# Side-chain replacements in a nanobody against an ABM domain-containing protein

A helical phenylalanine is the only aromatic residue in the site studied here on the target, an ABM domain-containing protein. Together with methionine, leucine and isoleucine side chains, it forms a hydrophobic patch between a helical surface and a strand. Every structure below is predicted, and each outcome is inferred from those predictions, with nothing measured.

Target sequence: MSDLHVVATIPAKPGSEDTVRGGLSALAAESRKEEGCISYEVFESAAVAGTFVTVEVWTGQEAVDAHMKSPHFQAALGTFGEHLAGAPAIHPLKPVS

Starting nanobody: QVQLVESGGGMVQPGGSLRLSCAASGFTSDDGYLSWVRRAPGKGPEWVSTISGDGSDTSYADSVKGRFTISRDNAKNTLYLQMNSLKPEDTALYYCATIESVDGRLYIHWGQGTQVTVSS

Backbone model:
Amino acid sequence: MSDLHVVATIPAKPGSEDTVRGGLSALAAESRKEEGCISYEVFESAAVAGTFVTVEVWTGQEAVDAHMKSPHFQAALGTFGEHLAGAPAIHPLKPVS
Amino acid sequence: QVQLVESGGGMVQPGGSLRLSCAASGFTSDDGYLSWVRRAPGKGPEWVSTISGDGSDTSYADSVKGRFTISRDNAKNTLYLQMNSLKPEDTALYYCATIESVDGRLYIHWGQGTQVTVSS
């Protein structure tokens, strides 16, 4: 049984970087409390300012589905979503090798 | 196309009650979680409450627990927020919001909002 790796990219509008950073930090803190969350880390691209990336490890797809239904996930996107430059892209990953 | 239209706002004295409605339509997929979010004058958005698609799971911000009740009527595609024991700090533009997942992208939708004013 292998863990599920997920990468998401979240583009902030110019001038909204601090708001999105704070919102993602709060989301990560709550997400780490979820039973199926193995790790949840938030990064900002060193190459493209305002592009945030989450690197997540879950016990499986059911854990990711529960995460996306959670109050803290819904609250995060419902509150800072207007500060995003576009729709976040969510990439559940399959190993290549 | 997702459309969200709020109604039921108004002026009320402290201690009063209001019931907000949100007509939701145009969903193309999934469970359809719905949330209430409010924006007080000069403040950023504050999450108030969320309800699952089938209505079985609800959650509330600490500031409104015990006073507000979220509910939905899926036959009418309508979300409600019953607000009791209203306080001046509840004064805000209240809007409903939802998240639509399409091909790995998350789209966030908001309505225009309905104004709630609590003043003596």

Numbering is sequential along each chain and follows no antibody scheme. All residues named from M68 to P92 belong to the target, and the rest belong to the binder. At the start, the binder's CDR3 loop covers the patch and forms backbone hydrogen bonds with target P88 and I90, while CDR1, CDR2 and the framework meet the helical surface.

## Step 1: Y33->D and L106->I

With Y33->D in CDR1 and L106->I in CDR3, the design scores far below the start, which remains the running best. Y33 originally contacts target K69 and Q74, and L106 covers M68, F73, L77 and I90. The variant cannot be placed reliably, so its contacts offer no explanation.

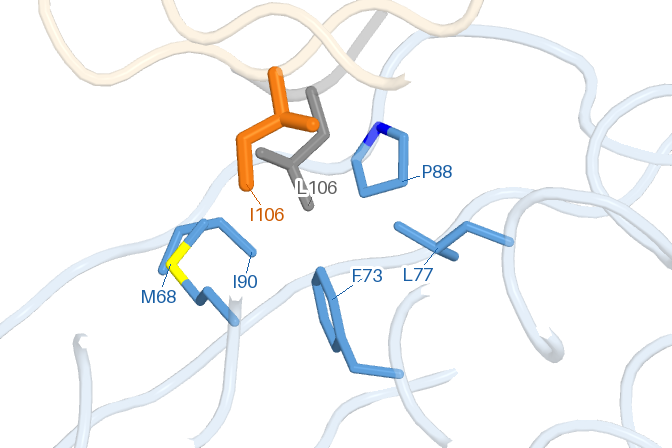
L106->I overlaid on the earlier pose near target M68, F73 and I90, with the old side chain gray, the new one orange and target residues blue. Throughout, dashed lines are the polar contacts of just the one model drawn; the text follows the consensus of the predictions, so the two can differ.

## Step 2: I99->F and S101->L

The CDR3 replacements I99->F and S101->L are predicted to boost binding, and both are carried forward. F99 keeps target F73 and L77 and trades Q74 for M68. L101 reaches I90, whereas serine had no lasting partner. Fuller hydrophobic coverage probably helps, though neither replacement is tested alone.

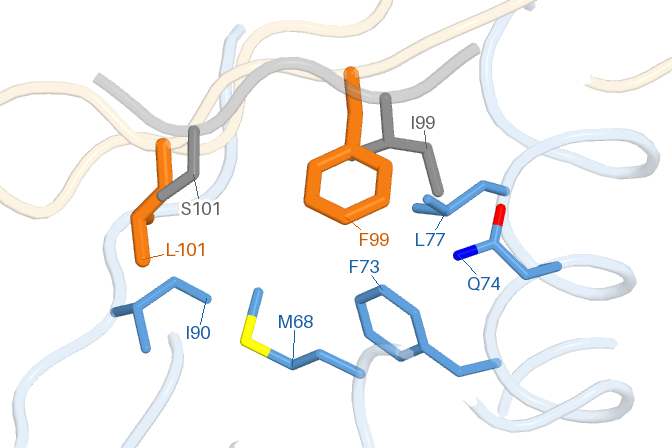
I99->F and S101->L beside target M68, F73, L77 and I90.

## Step 3: S35->H and I108->F

The predicted effect of S35->H and I108->F is negative. In CDR1, H35 gains a hydrogen bond to target Q74, while F108 in CDR3 extends beyond L77 to G81, L84 and P88. However, binder F99 loses M68 and F73, suggesting that the gains come at the expense of central packing.

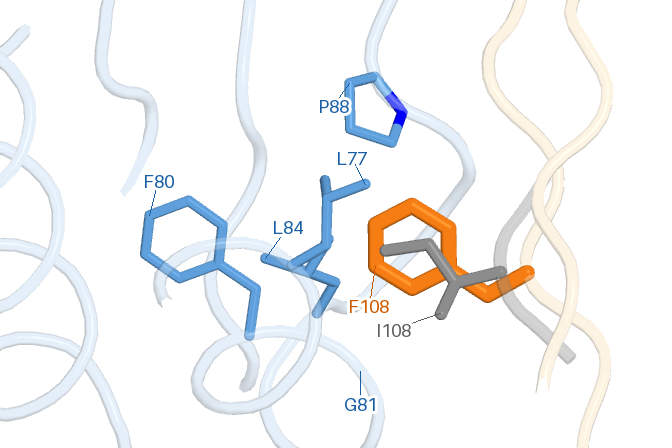
I108->F among target L77, G81, L84 and P88.

## Step 4: Y33->D, R105->I and L106->W

Combining Y33->D, R105->I and L106->W gives a design that scores below the running best. D33 only grazes target K69, I105 moves from A87 to A89 and H91, and W106 bonds to the backbone of I90 instead of P88. The binder shifts, perhaps to accommodate tryptophan, and its W47, T50 and L101 lose contacts.

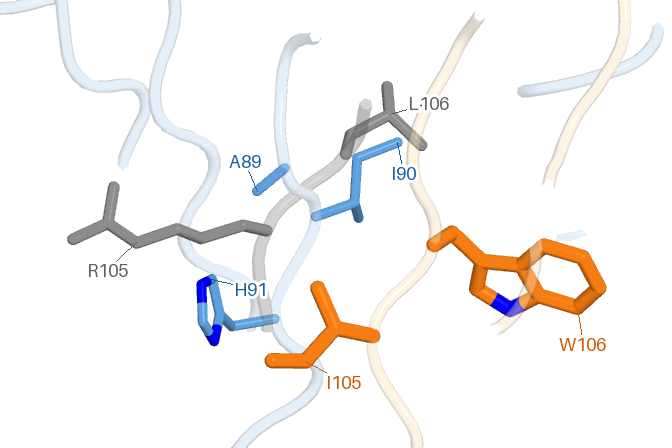
L106->W and R105->I near target A89, I90 and H91, with the old binder overlaid on the new pose.

## Step 5: S59->P, L106->Y and I108->V

Together, S59->P, L106->Y and I108->V are predicted to diminish binding. P59 in CDR2 still meets target P71. Y106 keeps its backbone bond but packs against M68 and F73 in place of P88 and I90, and the shorter V108 scarcely reaches L77. Binder L101 also leaves I90, so reduced coverage of the strand may contribute.

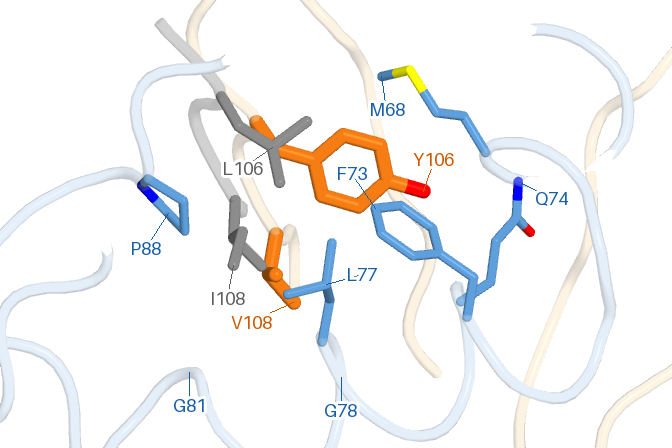
L106->Y and I108->V with target M68, F73, L77 and P88.

## Step 6: Y33->D and S35->Q

The CDR1 pair Y33->D and S35->Q scores about level with the running best and is not retained. Tyrosine packing against target K69 and Q74 gives way to hydrogen bonds, from D33 to Q74 and from Q35 to its backbone. Polar contacts appear able to stand in for the ring here.

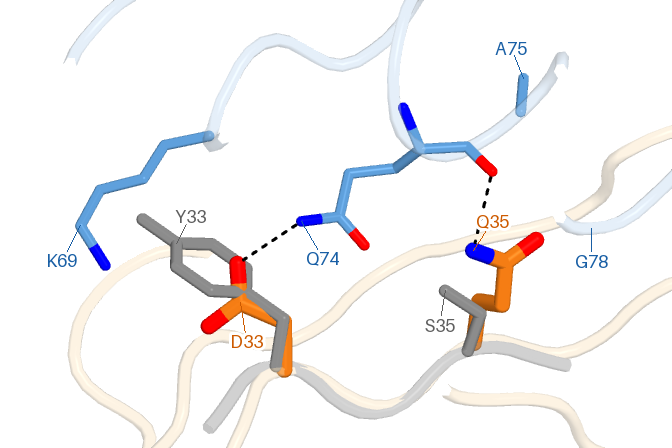
Y33->D and S35->Q near target K69 and Q74.

## Step 7: F99->R and L106->S

For F99->R with L106->S, the predicted effect is strongly negative. In the running best, F99 covers target M68, F73 and L77, and L106 lies against P88 and I90. No dependable pose emerges for the variant. A charge and a small hydroxyl group are plausibly poor partners for this nonpolar surface.

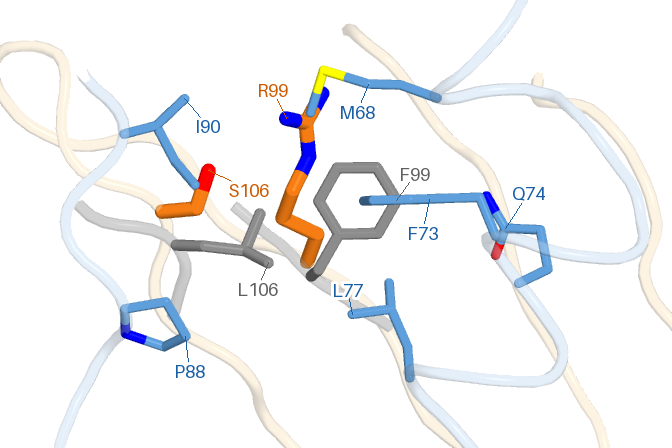
F99->R and L106->S overlaid on the earlier pose, near target M68, F73, L77 and I90.

## Step 8: Y33->F and L106->V

Y33->F and L106->V leave predicted binding essentially unchanged, and neither is kept. F33 preserves packing against target K69 and Q74, so the tyrosine hydroxyl seems dispensable. V106 retains P88 and I90, suggesting that a smaller branched side chain fits, although binder L101 loses I90.

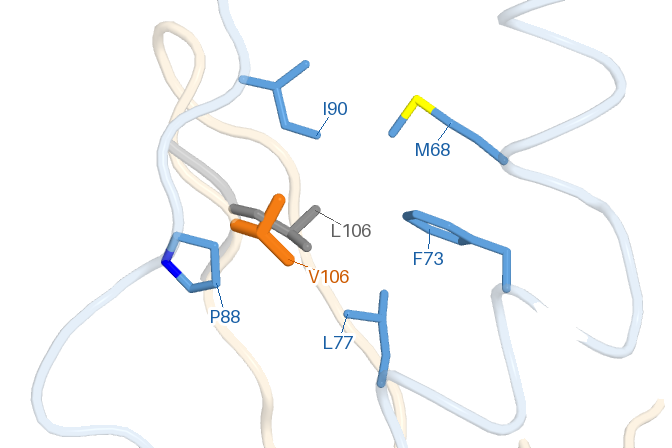
L106->V beside target L77, P88 and I90.

## Step 9: F99->Y and I108->W

The predicted effect of F99->Y and I108->W is neutral, and the running best stands. Y99 holds target F73 and L77 while exchanging M68 for Q74. W108 leaves L77 for G81, L84 and P88, as binder W110 loses G81. These gains and losses may cancel.

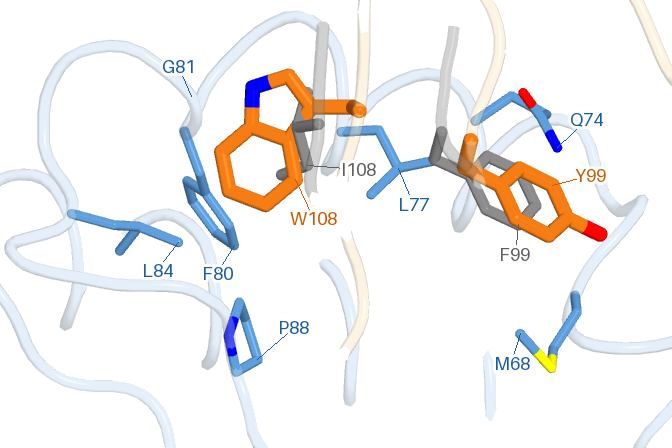
F99->Y and I108->W with target Q74, L77, G81 and L84.

## Step 10: G104->Y and L106->I

A design carrying G104->Y and L106->I scores above the running best and takes its place. Y104 in CDR3 keeps the backbone bond to target I90 and adds packing against P92, a typical partner for an aromatic ring. I106 adds L77 while holding P88 and I90, although binder L101 loses I90. L106->I also appears in step 1, so its outcome evidently depends on the accompanying residues.

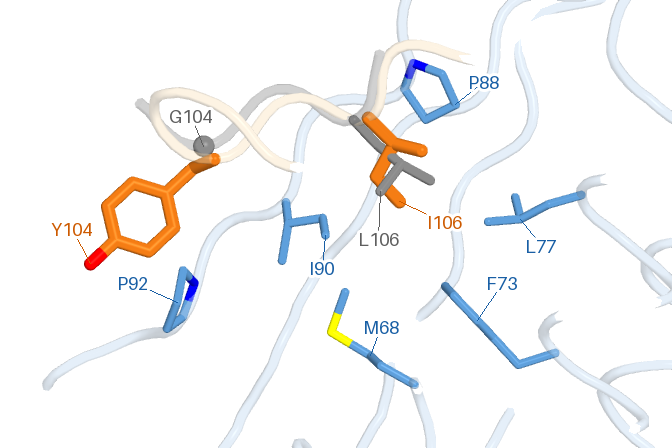
G104->Y and L106->I near target L77, P88, I90 and P92.

## Step 11: Y104->I, R105->Y and I106->Y

Binding is predicted to diminish with Y104->I, R105->Y and I106->Y. I104 touches target A89 instead of P92, Y105 adds A87, and Y106 trades packing at L77 and P88 for M68 and F73. The backbone bonds survive, which points to side-chain fit as the likely difficulty.

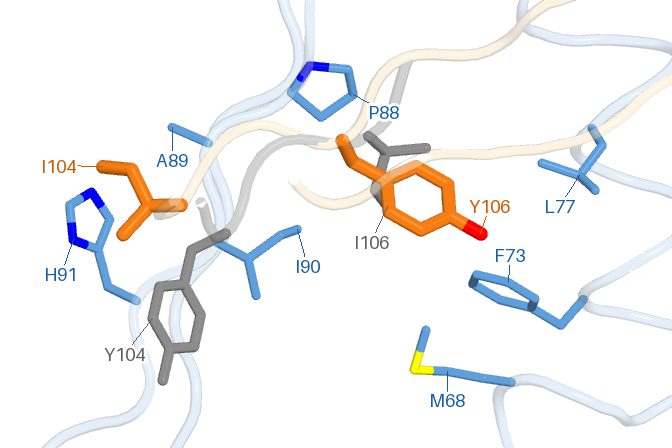
Y104->I and I106->Y with target M68, F73, A89 and I90.

## Step 12: Y33->L, F99->N and L101->M

Y33->L, F99->N and L101->M have a positive predicted effect, and all enter the running best. L33 retains target K69 and Q74. N99 gives up F73 but stays against L77 and hydrogen-bonds to Q74, while the flexible M101 spans M68 and I90, where leucine reached only M68. Binder I106 loses packing at L77 and P88. Pairing an amide with the glutamine and methionine with the patch may outweigh that loss.

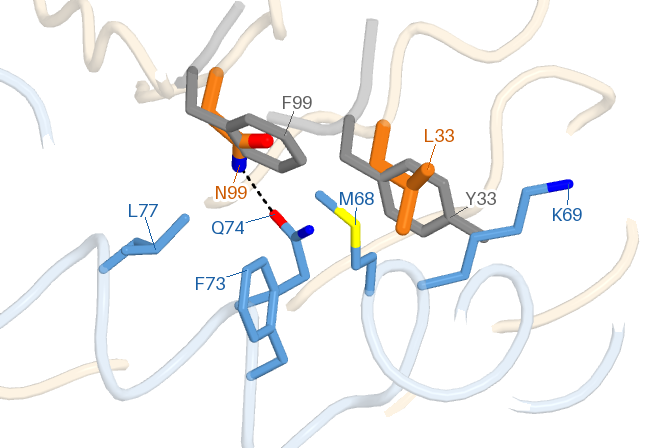
F99->N and Y33->L beside target K69, F73, Q74 and L77.

## Step 13: T50->S, N99->Y and M101->I

The variant with T50->S, N99->Y and M101->I scores far below the running best. S50 in CDR2 only brushes target Q74. Y99 gains F73 and a hydrogen bond to the M68 backbone but forfeits the bond to Q74, and I101 misses I90. Looser engagement of Q74 and I90 is a plausible cause.

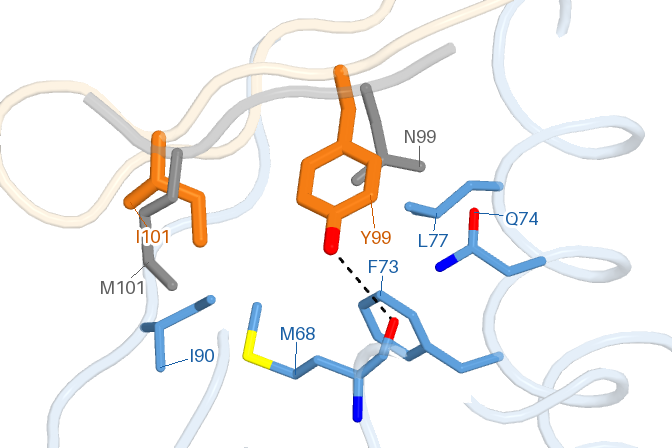
N99->Y and M101->I near target M68, F73, Q74 and I90.

## Step 14: D31->E and T50->Y

D31->E with T50->Y is predicted to diminish binding. In the running best, D31 of CDR1 forms a salt bridge with target K69, which the longer glutamate loses despite its equal charge. Y50 adds P71 packing and a hydrogen bond to the K69 backbone, apparently too little to compensate. Binder M101 also loses I90.

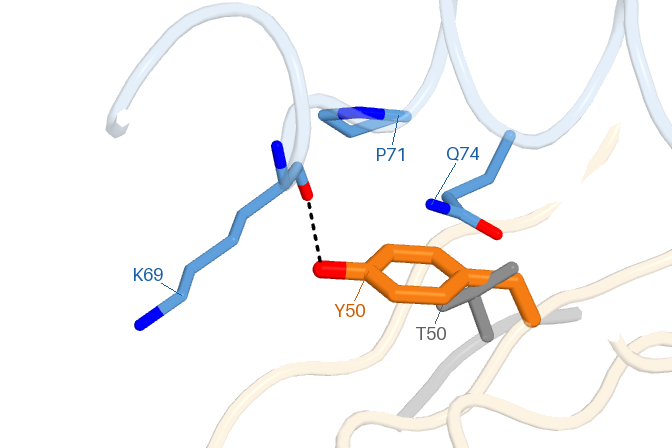
T50->Y beside target K69, P71 and Q74.

## Step 15: D31->I, S59->F and Y104->A

Introducing D31->I, S59->F and Y104->A has a negative predicted effect. The uncharged I31 cannot pair with target K69, and A104 keeps the I90 backbone bond without reaching P92. F59 meets only P71, as serine does. The lost salt bridge and the lost ring could both contribute.

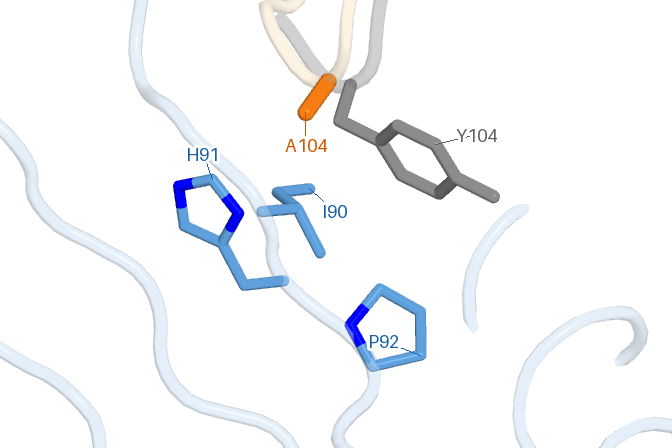
Y104->A with target I90, H91 and P92.

## Step 16: L34->M, N99->Y and M101->L

L34->M, N99->Y and M101->L are predicted to diminish binding sharply. Position 34 in CDR1 has no stable target partner before or after. Y99 spreads over target M68, F73, Q74 and L77 but lacks the Q74 hydrogen bond, and L101 merely skims M68 and I90. As in step 13, a ring seems not to make up for the asparagine and methionine pair.

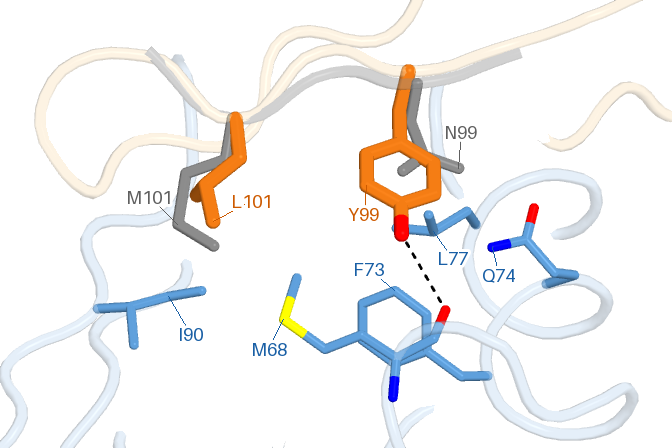
N99->Y and M101->L among target M68, F73, Q74 and I90.

## Step 17: Y104->F and I108->F

With Y104->F and I108->F, the predicted effect is large and negative. F104 retains the backbone bond to target I90 but loses P92, even with its ring intact. F108 adds G81, L84 and P88, as in step 3. These contacts do not readily explain the size of the drop.

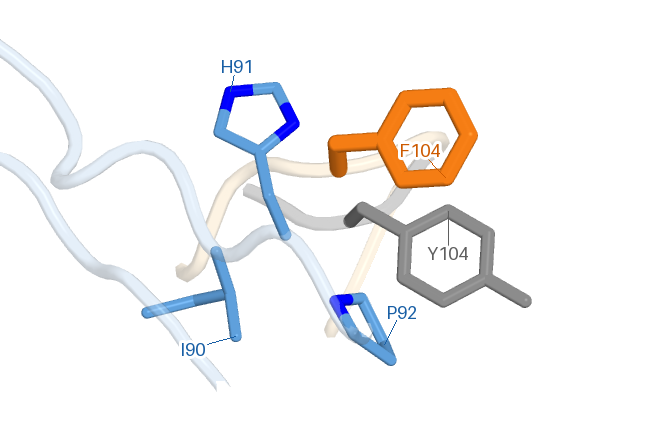
Y104->F near target I90, H91 and P92.

## Step 18: L33->I and I108->V

The design with L33->I and I108->V scores on a par with the running best and is set aside. I33 still meets target K69 and Q74, V108 holds L77, and binder I106 regains L77. Modest aliphatic changes appear tolerable at these positions.

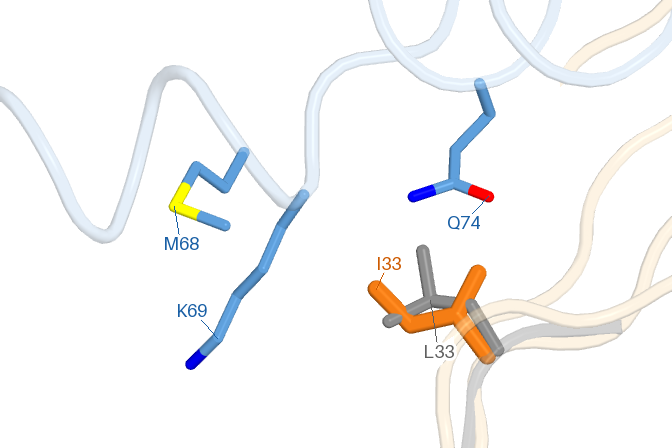
L33->I beside target M68, K69 and Q74.

## Step 19: D31->E and I106->L

After D31->E and I106->L, the design scores far below the running best. E31 again loses the salt bridge to target K69. L106 keeps F73 and the P88 backbone bond but exchanges M68 and I90 for L77. Side-chain branching may matter here, although its effect cannot be separated from that of E31.

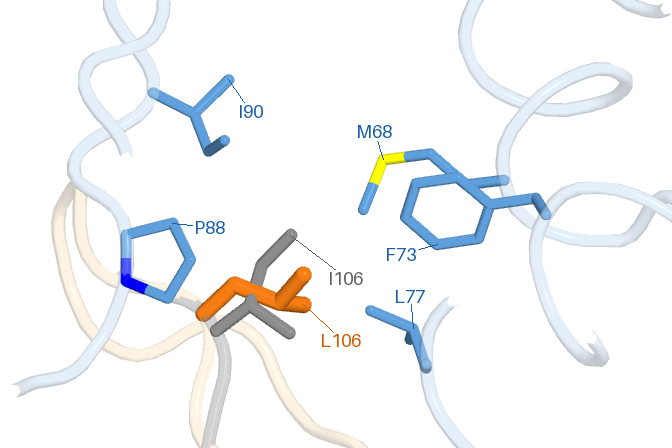
I106->L with target M68, F73, L77 and I90.

## The final design and the target's preferences

The overall best comes from step 12 and scores far above the start, with a confidently predicted interface. Its net replacements are Y33->L, I99->N, S101->M, G104->Y and L106->I.

Final nanobody: QVQLVESGGGMVQPGGSLRLSCAASGFTSDDGLLSWVRRAPGKGPEWVSTISGDGSDTSYADSVKGRFTISRDNAKNTLYLQMNSLKPEDTALYYCATNEMVDYRIYIHWGQGTQVTVSS

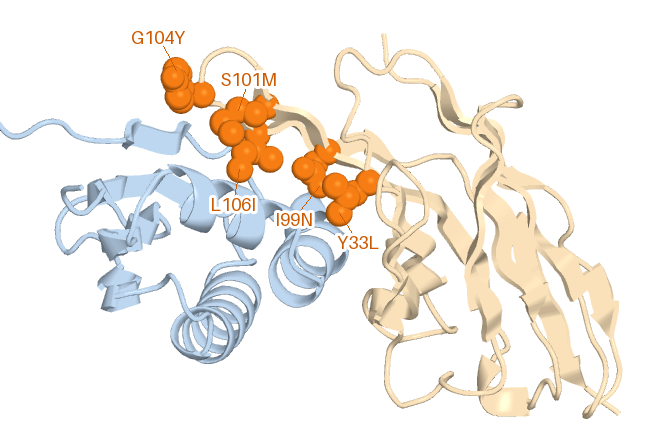
The final complex, with the target pale blue, the binder pale orange and side chains that differ from the start as orange spheres.

The predictions favor a CDR3 whose backbone bonds to target P88 and I90 while its side chains cover the neighboring patch. The preferred set is a branched aliphatic I106 against M68, F73 and I90, a flexible M101 across M68 and I90, a small amide at N99 for Q74, and Y104 against P92. Because replacements come in groups, each individual preference is an inference.

Around this core, the predictions favor the short acidic D31 opposite target K69 and accept modest aliphatic side chains at binder positions 33 and 108. Framework R39 pairs with target E82, and V37, P45, W47 and W110 line the helical surface, though none of these is varied. The changes to avoid, as modelled, are aromatic residues or serine at 106, arginine at 99, phenylalanine at 108, and removal of D31, Y104 or the N99 and M101 pair.